# Fitting a minibinder to a putative thioesterase

Let's begin with the surface our binder covers: a strand edge, a neighbouring helical face and the loops around them. They belong to a putative thioesterase domain-containing protein from Gammaproteobacteria. Every structure and every effect on binding here is computed, not measured.

The target sequence: MDTQIDEADWLEHTLTTDIPLGGAMALSVSRLDTEGVELTLPLEPSINDKGTAFGGALASAMILAGWSLPRLLLRRANIDADLVIGRCDIRFIAPVGQSFRATCRWPDEAAVQAFLARLRDRGRASLVLEPELRVGDKVAATLSAKYAALMRDSEGKADA

Our starting minibinder, 71 residues long: NDPLEALFKALAQLQAFDPPDIFPEGVKEITRIFIFKVKDDDGGDDTITVTIILRKDKDGNVRTTITVVRR

The binder's first helix lies across the helical face, the following loop reaches toward target Phe92, and its third strand pairs with target Gly86 to Phe92. We compare each mutant with the incumbent, the best design so far. Residues are the binder's unless assigned to the target.

## 1. p.Leu11Ala and p.Arg63Val

Together, these substitutions are predicted to impair binding. In the incumbent, helical Leu11 rests on target Ala59, while Arg63, on the third strand, lies against target Arg91 despite their like charges. The mutant has no reliable docked structure. Both side chains shrink, so lost packing is plausible, but we cannot apportion blame.

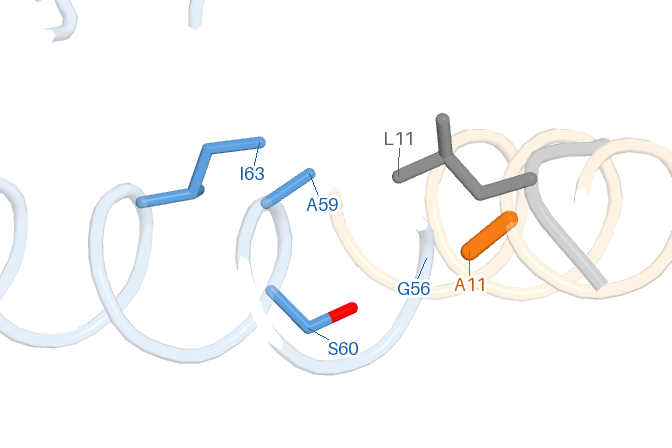
Here is p.Leu11Ala by target Ala59 and Ile63, with the old side chain gray, the new one orange and target residues blue. Dashes in these pictures mark polar contacts in a single prediction; the description keeps to bonds found in a majority of the models.

## 2. p.Leu14Phe

This substitution leaves predicted affinity about level. Helical Leu14 only grazes target Phe54, whereas phenylalanine meets target Phe92. Two aromatic rings are natural partners, yet this pairing brings no clear benefit, and we keep leucine.

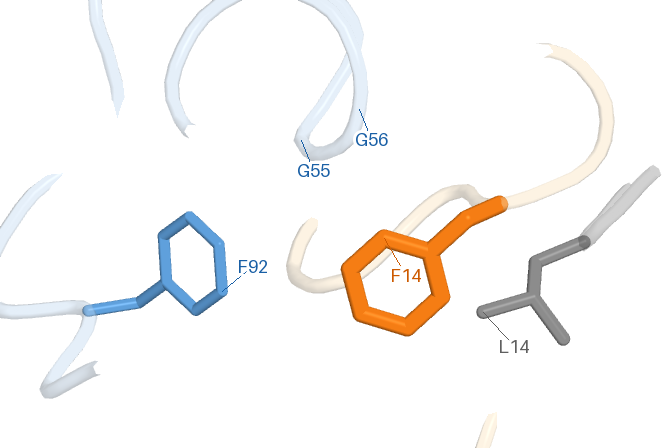
We see p.Leu14Phe near target Gly55, Gly56 and Phe92.

## 3. p.Asp18Asn

The modelled interaction hardly changes. Asp18, in the loop, hydrogen-bonds to target Asn48 and Thr52. Neutral asparagine makes no lasting contact, and Phe17 slips off target Gly56. Those bonds appear dispensable, perhaps because water satisfies these polar groups equally well.

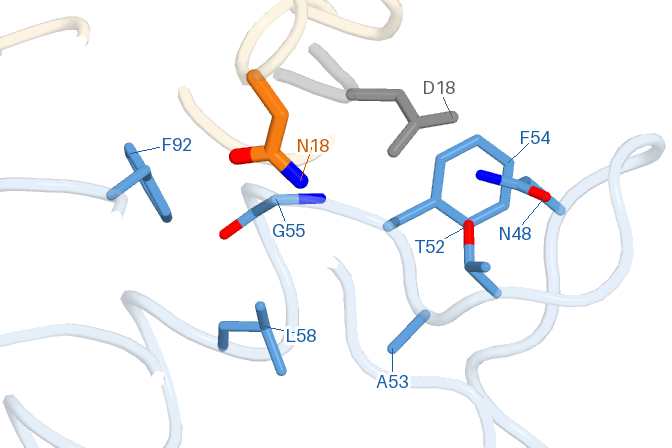
This is p.Asp18Asn beside target Asn48 and Thr52.

## 4. p.Asp59Asn

Predicted affinity is essentially unchanged. Neither side chain at this loop position holds a contact with the target, so removing the charge probably matters little. Elsewhere, Asp18 loses its bond to target Thr52.

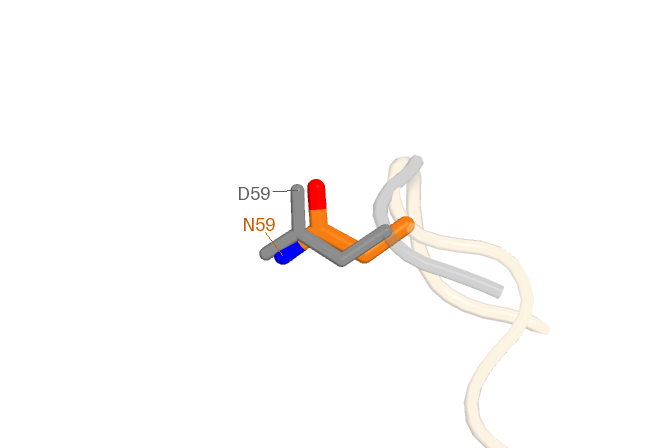
The view shows p.Asp59Asn, with no target residue close enough to draw.

## 5. p.Arg63Lys

With lysine, the modelled interaction stays much the same. It lies against target Arg91 as arginine does, preserving the like-charge pairing. Asp57 gains a salt bridge to that target arginine, while Phe17 loses target Gly56 and Asp18 loses target Thr52. The starting design remains the incumbent.

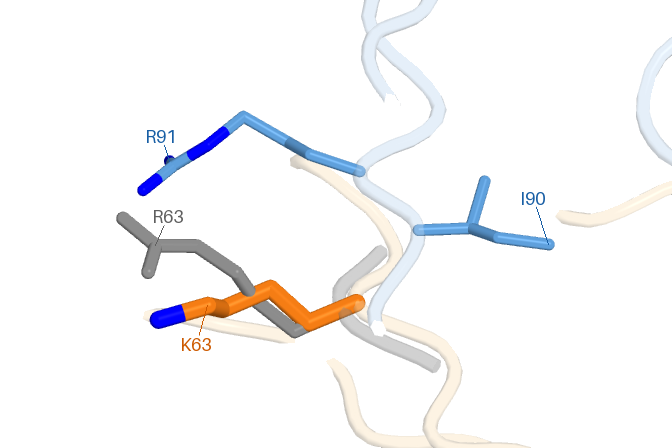
Here p.Arg63Lys sits next to target Ile90 and Arg91.

## 6. p.Ile66Lys

This substitution is predicted to impair binding severely. Ile66, on the third strand, both packs against target Cys88 and shares a backbone hydrogen bond with it. With lysine, the binder cannot be placed with confidence. Lysine could make the same backbone bond, so the likely trouble is forcing a charge into a nonpolar seam.

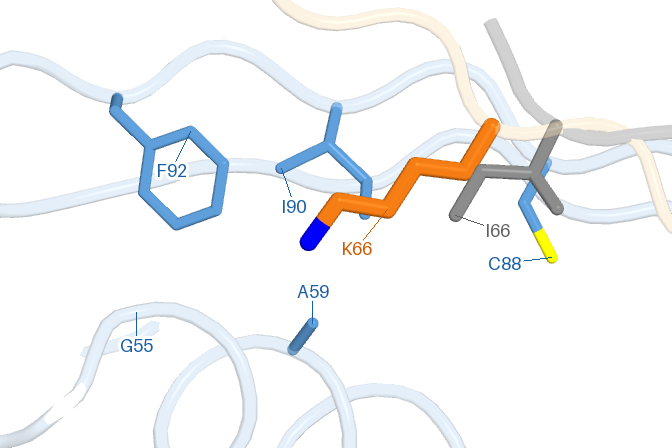
Overlaid on the earlier pose, p.Ile66Lys appears near target Cys88, Ile90 and Phe92.

## 7. p.Phe17Met and p.Asp18Glu

The pair makes little difference to predicted affinity. Phe17 covers target Gly55, Gly56 and Phe92 and hydrogen-bonds to the Gly55 backbone; methionine sustains none of this. Glu18 bonds to and leans on target Asn48, without reaching target Thr52. This part of the loop seems forgiving, although the substitutions could offset each other.

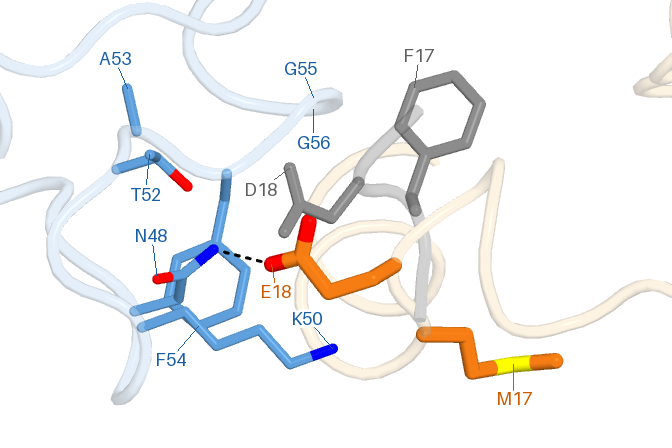
We see p.Phe17Met and p.Asp18Glu by target Asn48, Thr52, Gly55 and Gly56.

## 8. p.Leu11His and p.Asp21Pro

The modelled interaction gets weaker, and the docking becomes uncertain. The incumbent has Leu11 on target Ala59 and the loop's Asp21 in a salt bridge with target Lys50. Histidine brings polarity to a nonpolar contact, while proline removes a charge and constrains the backbone. Either could be responsible.

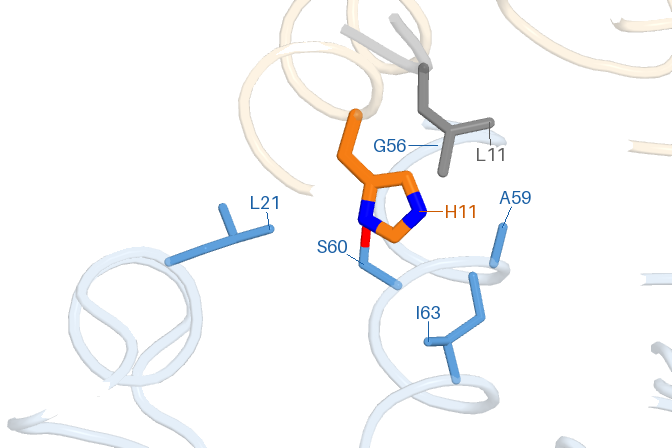
Placed on the earlier pose, p.Leu11His faces target Gly56, Ala59 and Ile63.

## 9. p.Asp21Thr

Threonine here is predicted to improve binding. It gives up the salt bridge and merely brushes target Lys50, while Phe17 loses target Gly56 and Asp18 loses target Thr52. The contacts don't explain the gain, but they suggest the bridge is unnecessary. This mutant becomes the incumbent.

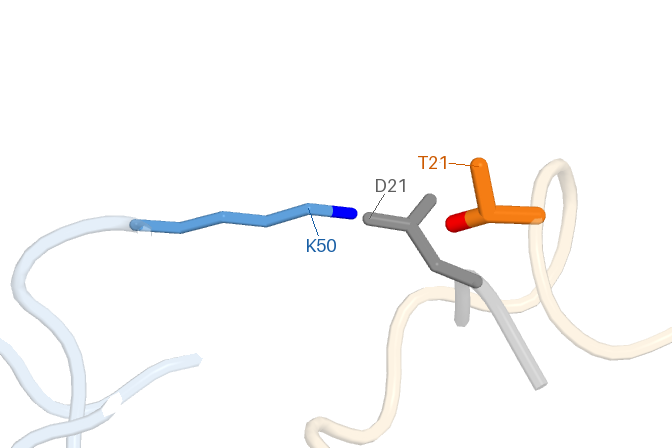
This is p.Asp21Thr beside target Lys50.

## 10. p.Leu11Glu and p.Phe17Met

Predicted affinity is far lower, with no dependable binding arrangement. In our incumbent, Leu11 covers target Gly56 and Ala59, and Phe17 covers target Gly55 and Phe92. Methionine at 17 is tolerated in mutant 7, so suspicion falls on burying glutamate's charge, though this pair cannot isolate it.

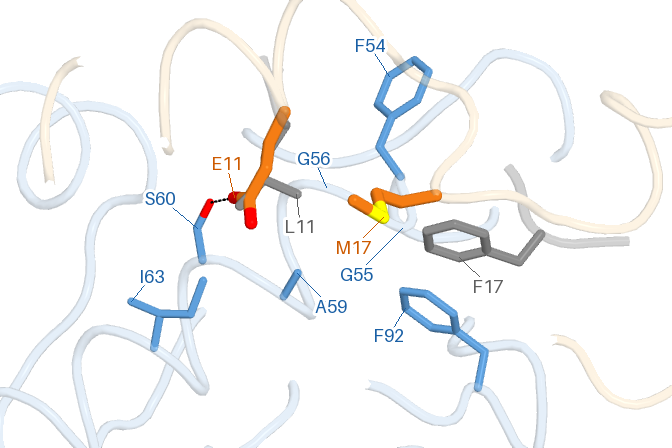
Here p.Leu11Glu and p.Phe17Met appear with target Gly55, Gly56, Ala59 and Phe92.

## 11. p.Leu11Met

The modelled interaction gets weaker. Methionine touches target Gly56 and Ala59 just as leucine does, although Val62 stops packing against target Phe92. Being hydrophobic is apparently not enough at position 11; a flexible, unbranched chain may seat the helix less firmly.

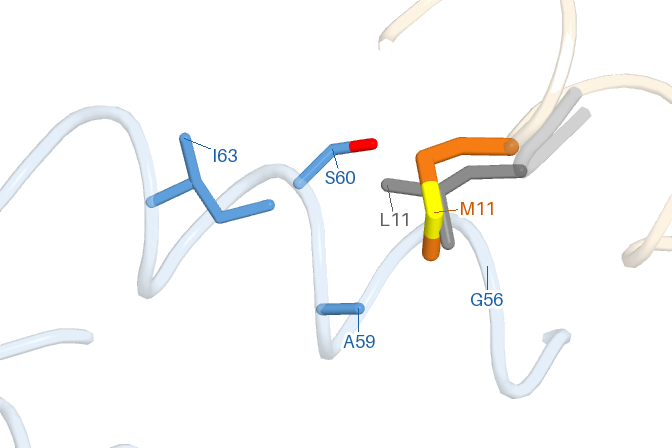
We see p.Leu11Met against target Gly56, Ala59, Ser60 and Ile63.

## 12. p.Pro20Phe

Predicted affinity is higher. Pro20, in the loop, makes no persistent target contact, whereas phenylalanine spreads across target Phe92, Ile93, Ala94 and Pro95. Thr21 also settles against target Lys50, and Asn61 against target Arg91. The ring probably helps by covering an unused nonpolar patch, and we carry it forward.

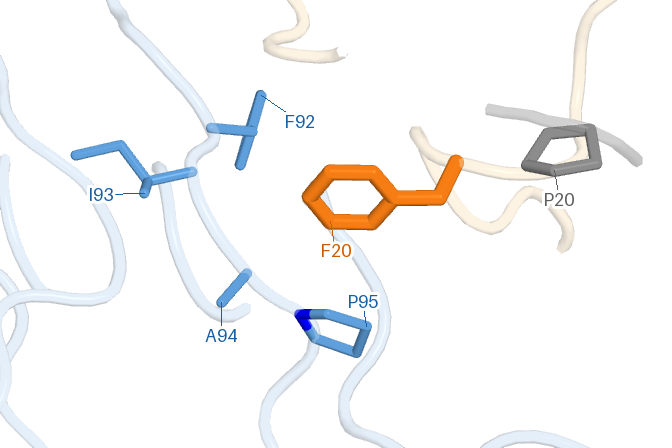
With the old binder overlaid on the new pose, p.Pro20Phe is shown by target Phe92, Ile93, Ala94 and Pro95.

## 13. p.Leu11Phe and p.Asn61Ala

This combination is predicted to improve binding. Phe11 retains leucine's contacts with target Gly56 and Ala59 and exchanges target Ser60 for Ile63. Ala61, on the third strand, touches target Arg91 as asparagine does. Asp57 gains a salt bridge to target Arg91, while Thr21 leaves target Lys50.

A rigid ring may fit well over those small target residues, but we cannot separate its contribution from alanine's. Both join the incumbent.

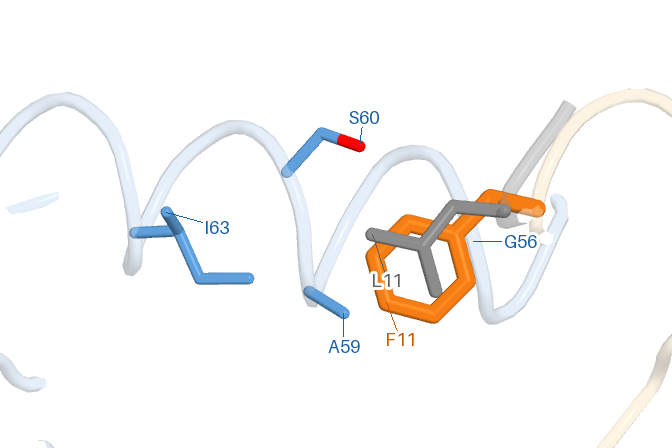
This is p.Leu11Phe over target Gly56, Ala59, Ser60 and Ile63.

## 14. p.Gln15Gly and p.Thr64Val

The modelled interaction gets stronger. Gln15, in the loop, skims target Phe54; glycine makes no contact, but neighbouring Ala16 now rests there. Val64 preserves threonine's backbone bond to target Ile90 and packing on target Phe92, and adds packing on target Ile90. Phe17 loses target Phe92.

Replacing a hydroxyl with a methyl suits these nonpolar neighbours, and glycine may let the loop adjust. We keep both, with the credit unresolved.

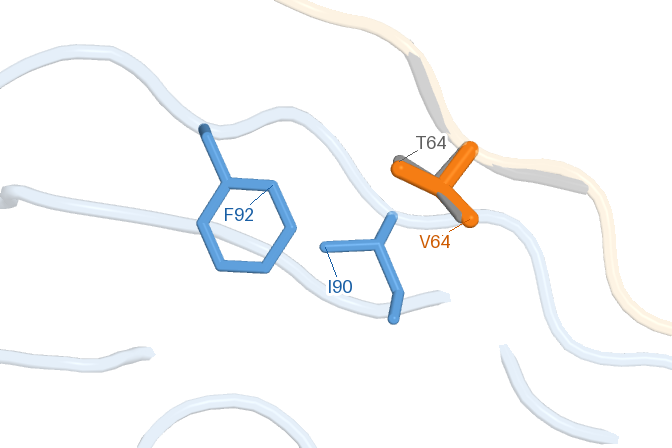
Here p.Thr64Val lies beside target Ile90 and Phe92.

## 15. p.Leu4Val and p.Pro19Gly

Predicted affinity is much lower. Helical Leu4 packs against target Trp67, but shorter valine only grazes target Leu83 and Ile85. Glycine likewise scarcely reaches target Gly55 and Phe92, which Pro19 covers. Leu7 loses target Ile85, though Phe17 regains target Phe92. Thinner packing at either site, or a floppier loop, could explain the drop.

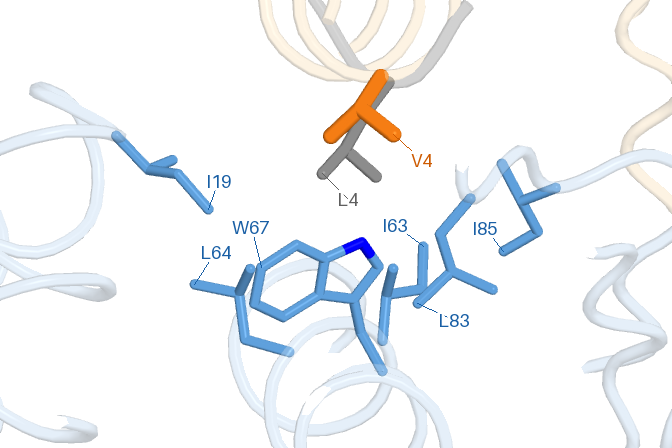
We see p.Leu4Val near target Trp67, Leu83 and Ile85.

## 16. p.Pro3Glu

Predicted binding is about the same. At the start of the helix, glutamate touches target Val84 just as proline does, presumably leaving its charge in water. Thr21 gains a hydrogen bond to target Lys50, and Val64 stops packing on target Ile90. Proline stays.

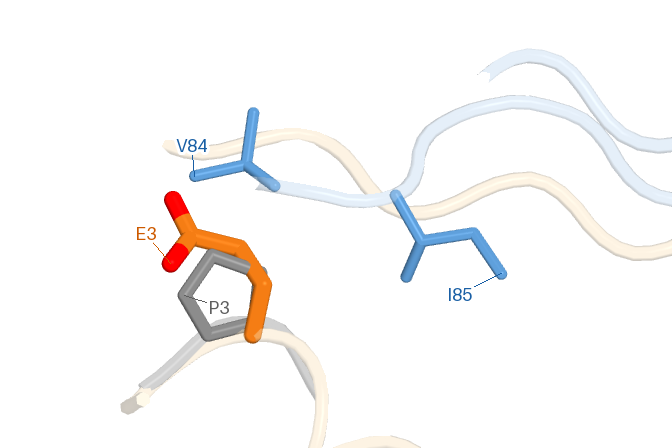
This is p.Pro3Glu next to target Val84 and Ile85.

## 17. p.Asn1Met and p.Phe8Trp

These substitutions are predicted to impair binding. Methionine forfeits the terminal asparagine's hydrogen bond to the backbone of target Leu83. Trp8 keeps phenylalanine's partners, target Leu21, Ser60, Ile63 and Leu64, but Leu4 loses target Trp67 and Leu7 loses target Ile63 and Ile85. The larger ring may lever the helix away, though the missing bond could also matter.

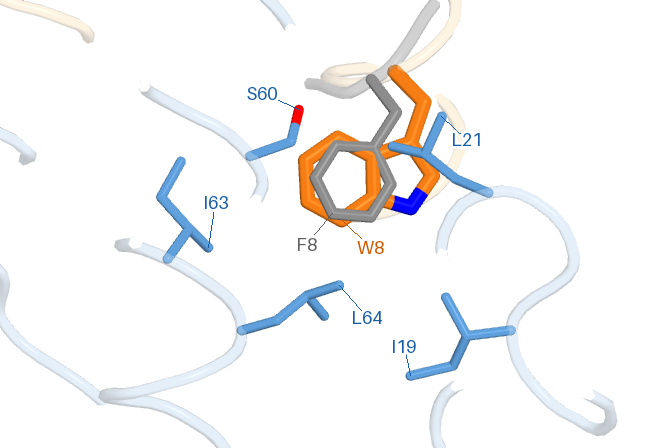
Here p.Phe8Trp sits among target Leu21, Ser60, Ile63 and Leu64.

## 18. p.Ala12Leu and p.Phe20Asp

The modelled interaction gets weaker. Helical position 12 makes no stable target contact with either side chain. Asp20 abandons the ring's patch, target Phe92 to Pro95, and just brushes target Lys50. Pro19 loses its packing and Phe17 its backbone bond, although Phe17 regains target Phe92 and Asp18 forms a salt bridge with target Lys50. Given mutant 12, losing the ring is the likelier cause.

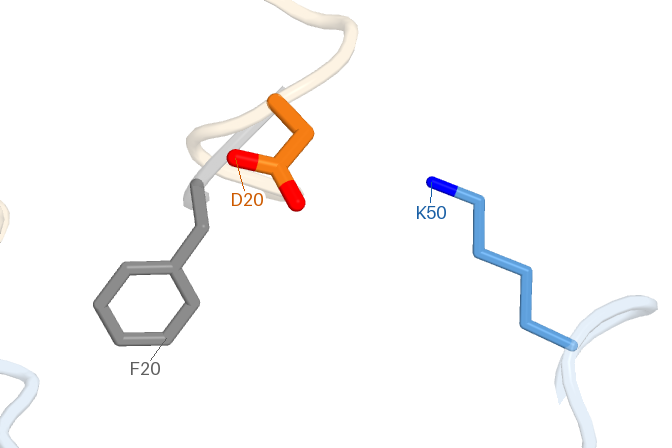
With the old binder overlaid on the new pose, p.Phe20Asp appears near target Lys50.

## What this target wants

Our best design is mutant 14, carrying p.Leu11Phe, p.Gln15Gly, p.Pro20Phe, p.Asp21Thr, p.Asn61Ala and p.Thr64Val. Its interface is confidently modelled, and its predicted affinity is far higher than the starting design's.

Its sequence: NDPLEALFKAFAQLGAFDPFTIFPEGVKEITRIFIFKVKDDDGGDDTITVTIILRKDKDGAVRVTITVVRR

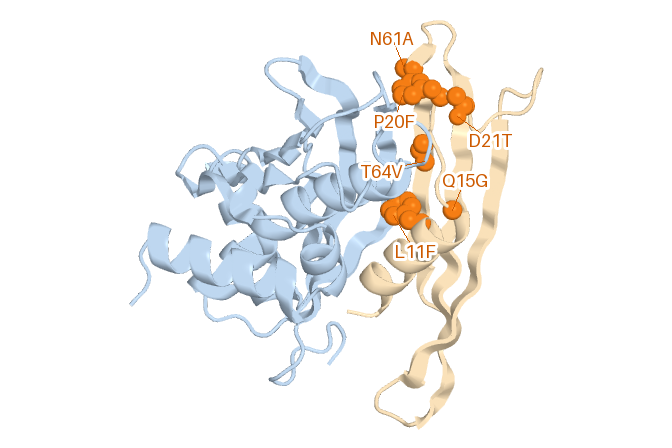
The whole complex shows the target in pale blue and the binder in pale orange, with side chains that differ from the start as orange spheres.

The predictions favor a well-fitted hydrophobic helix face, with Leu4, Leu7, Phe8 and Phe11 over target Ala59, Ile63, Leu64 and Trp67. In the loop, they favor Pro19 against target Phe92 and an aromatic ring at 20 across target Phe92 to Pro95. Along the strand, Val62, Val64, Ile66 and Val68 supply backbone pairing, with branched nonpolar side chains preferred at 64 and 66. Single substitutions support Phe20, Thr21 and Ile66 most directly; the other preferences rest on contacts and paired changes.

Polar contacts look more negotiable: Asp18's hydrogen bonds are expendable, and threonine is preferred to salt-bridging aspartate at 21. The predictions argue against lysine at 66 and methionine at 11. More tentatively, they favor avoiding small or polar residues at 11, aspartate at 20, tryptophan at 8, and smaller side chains at 4 and 19.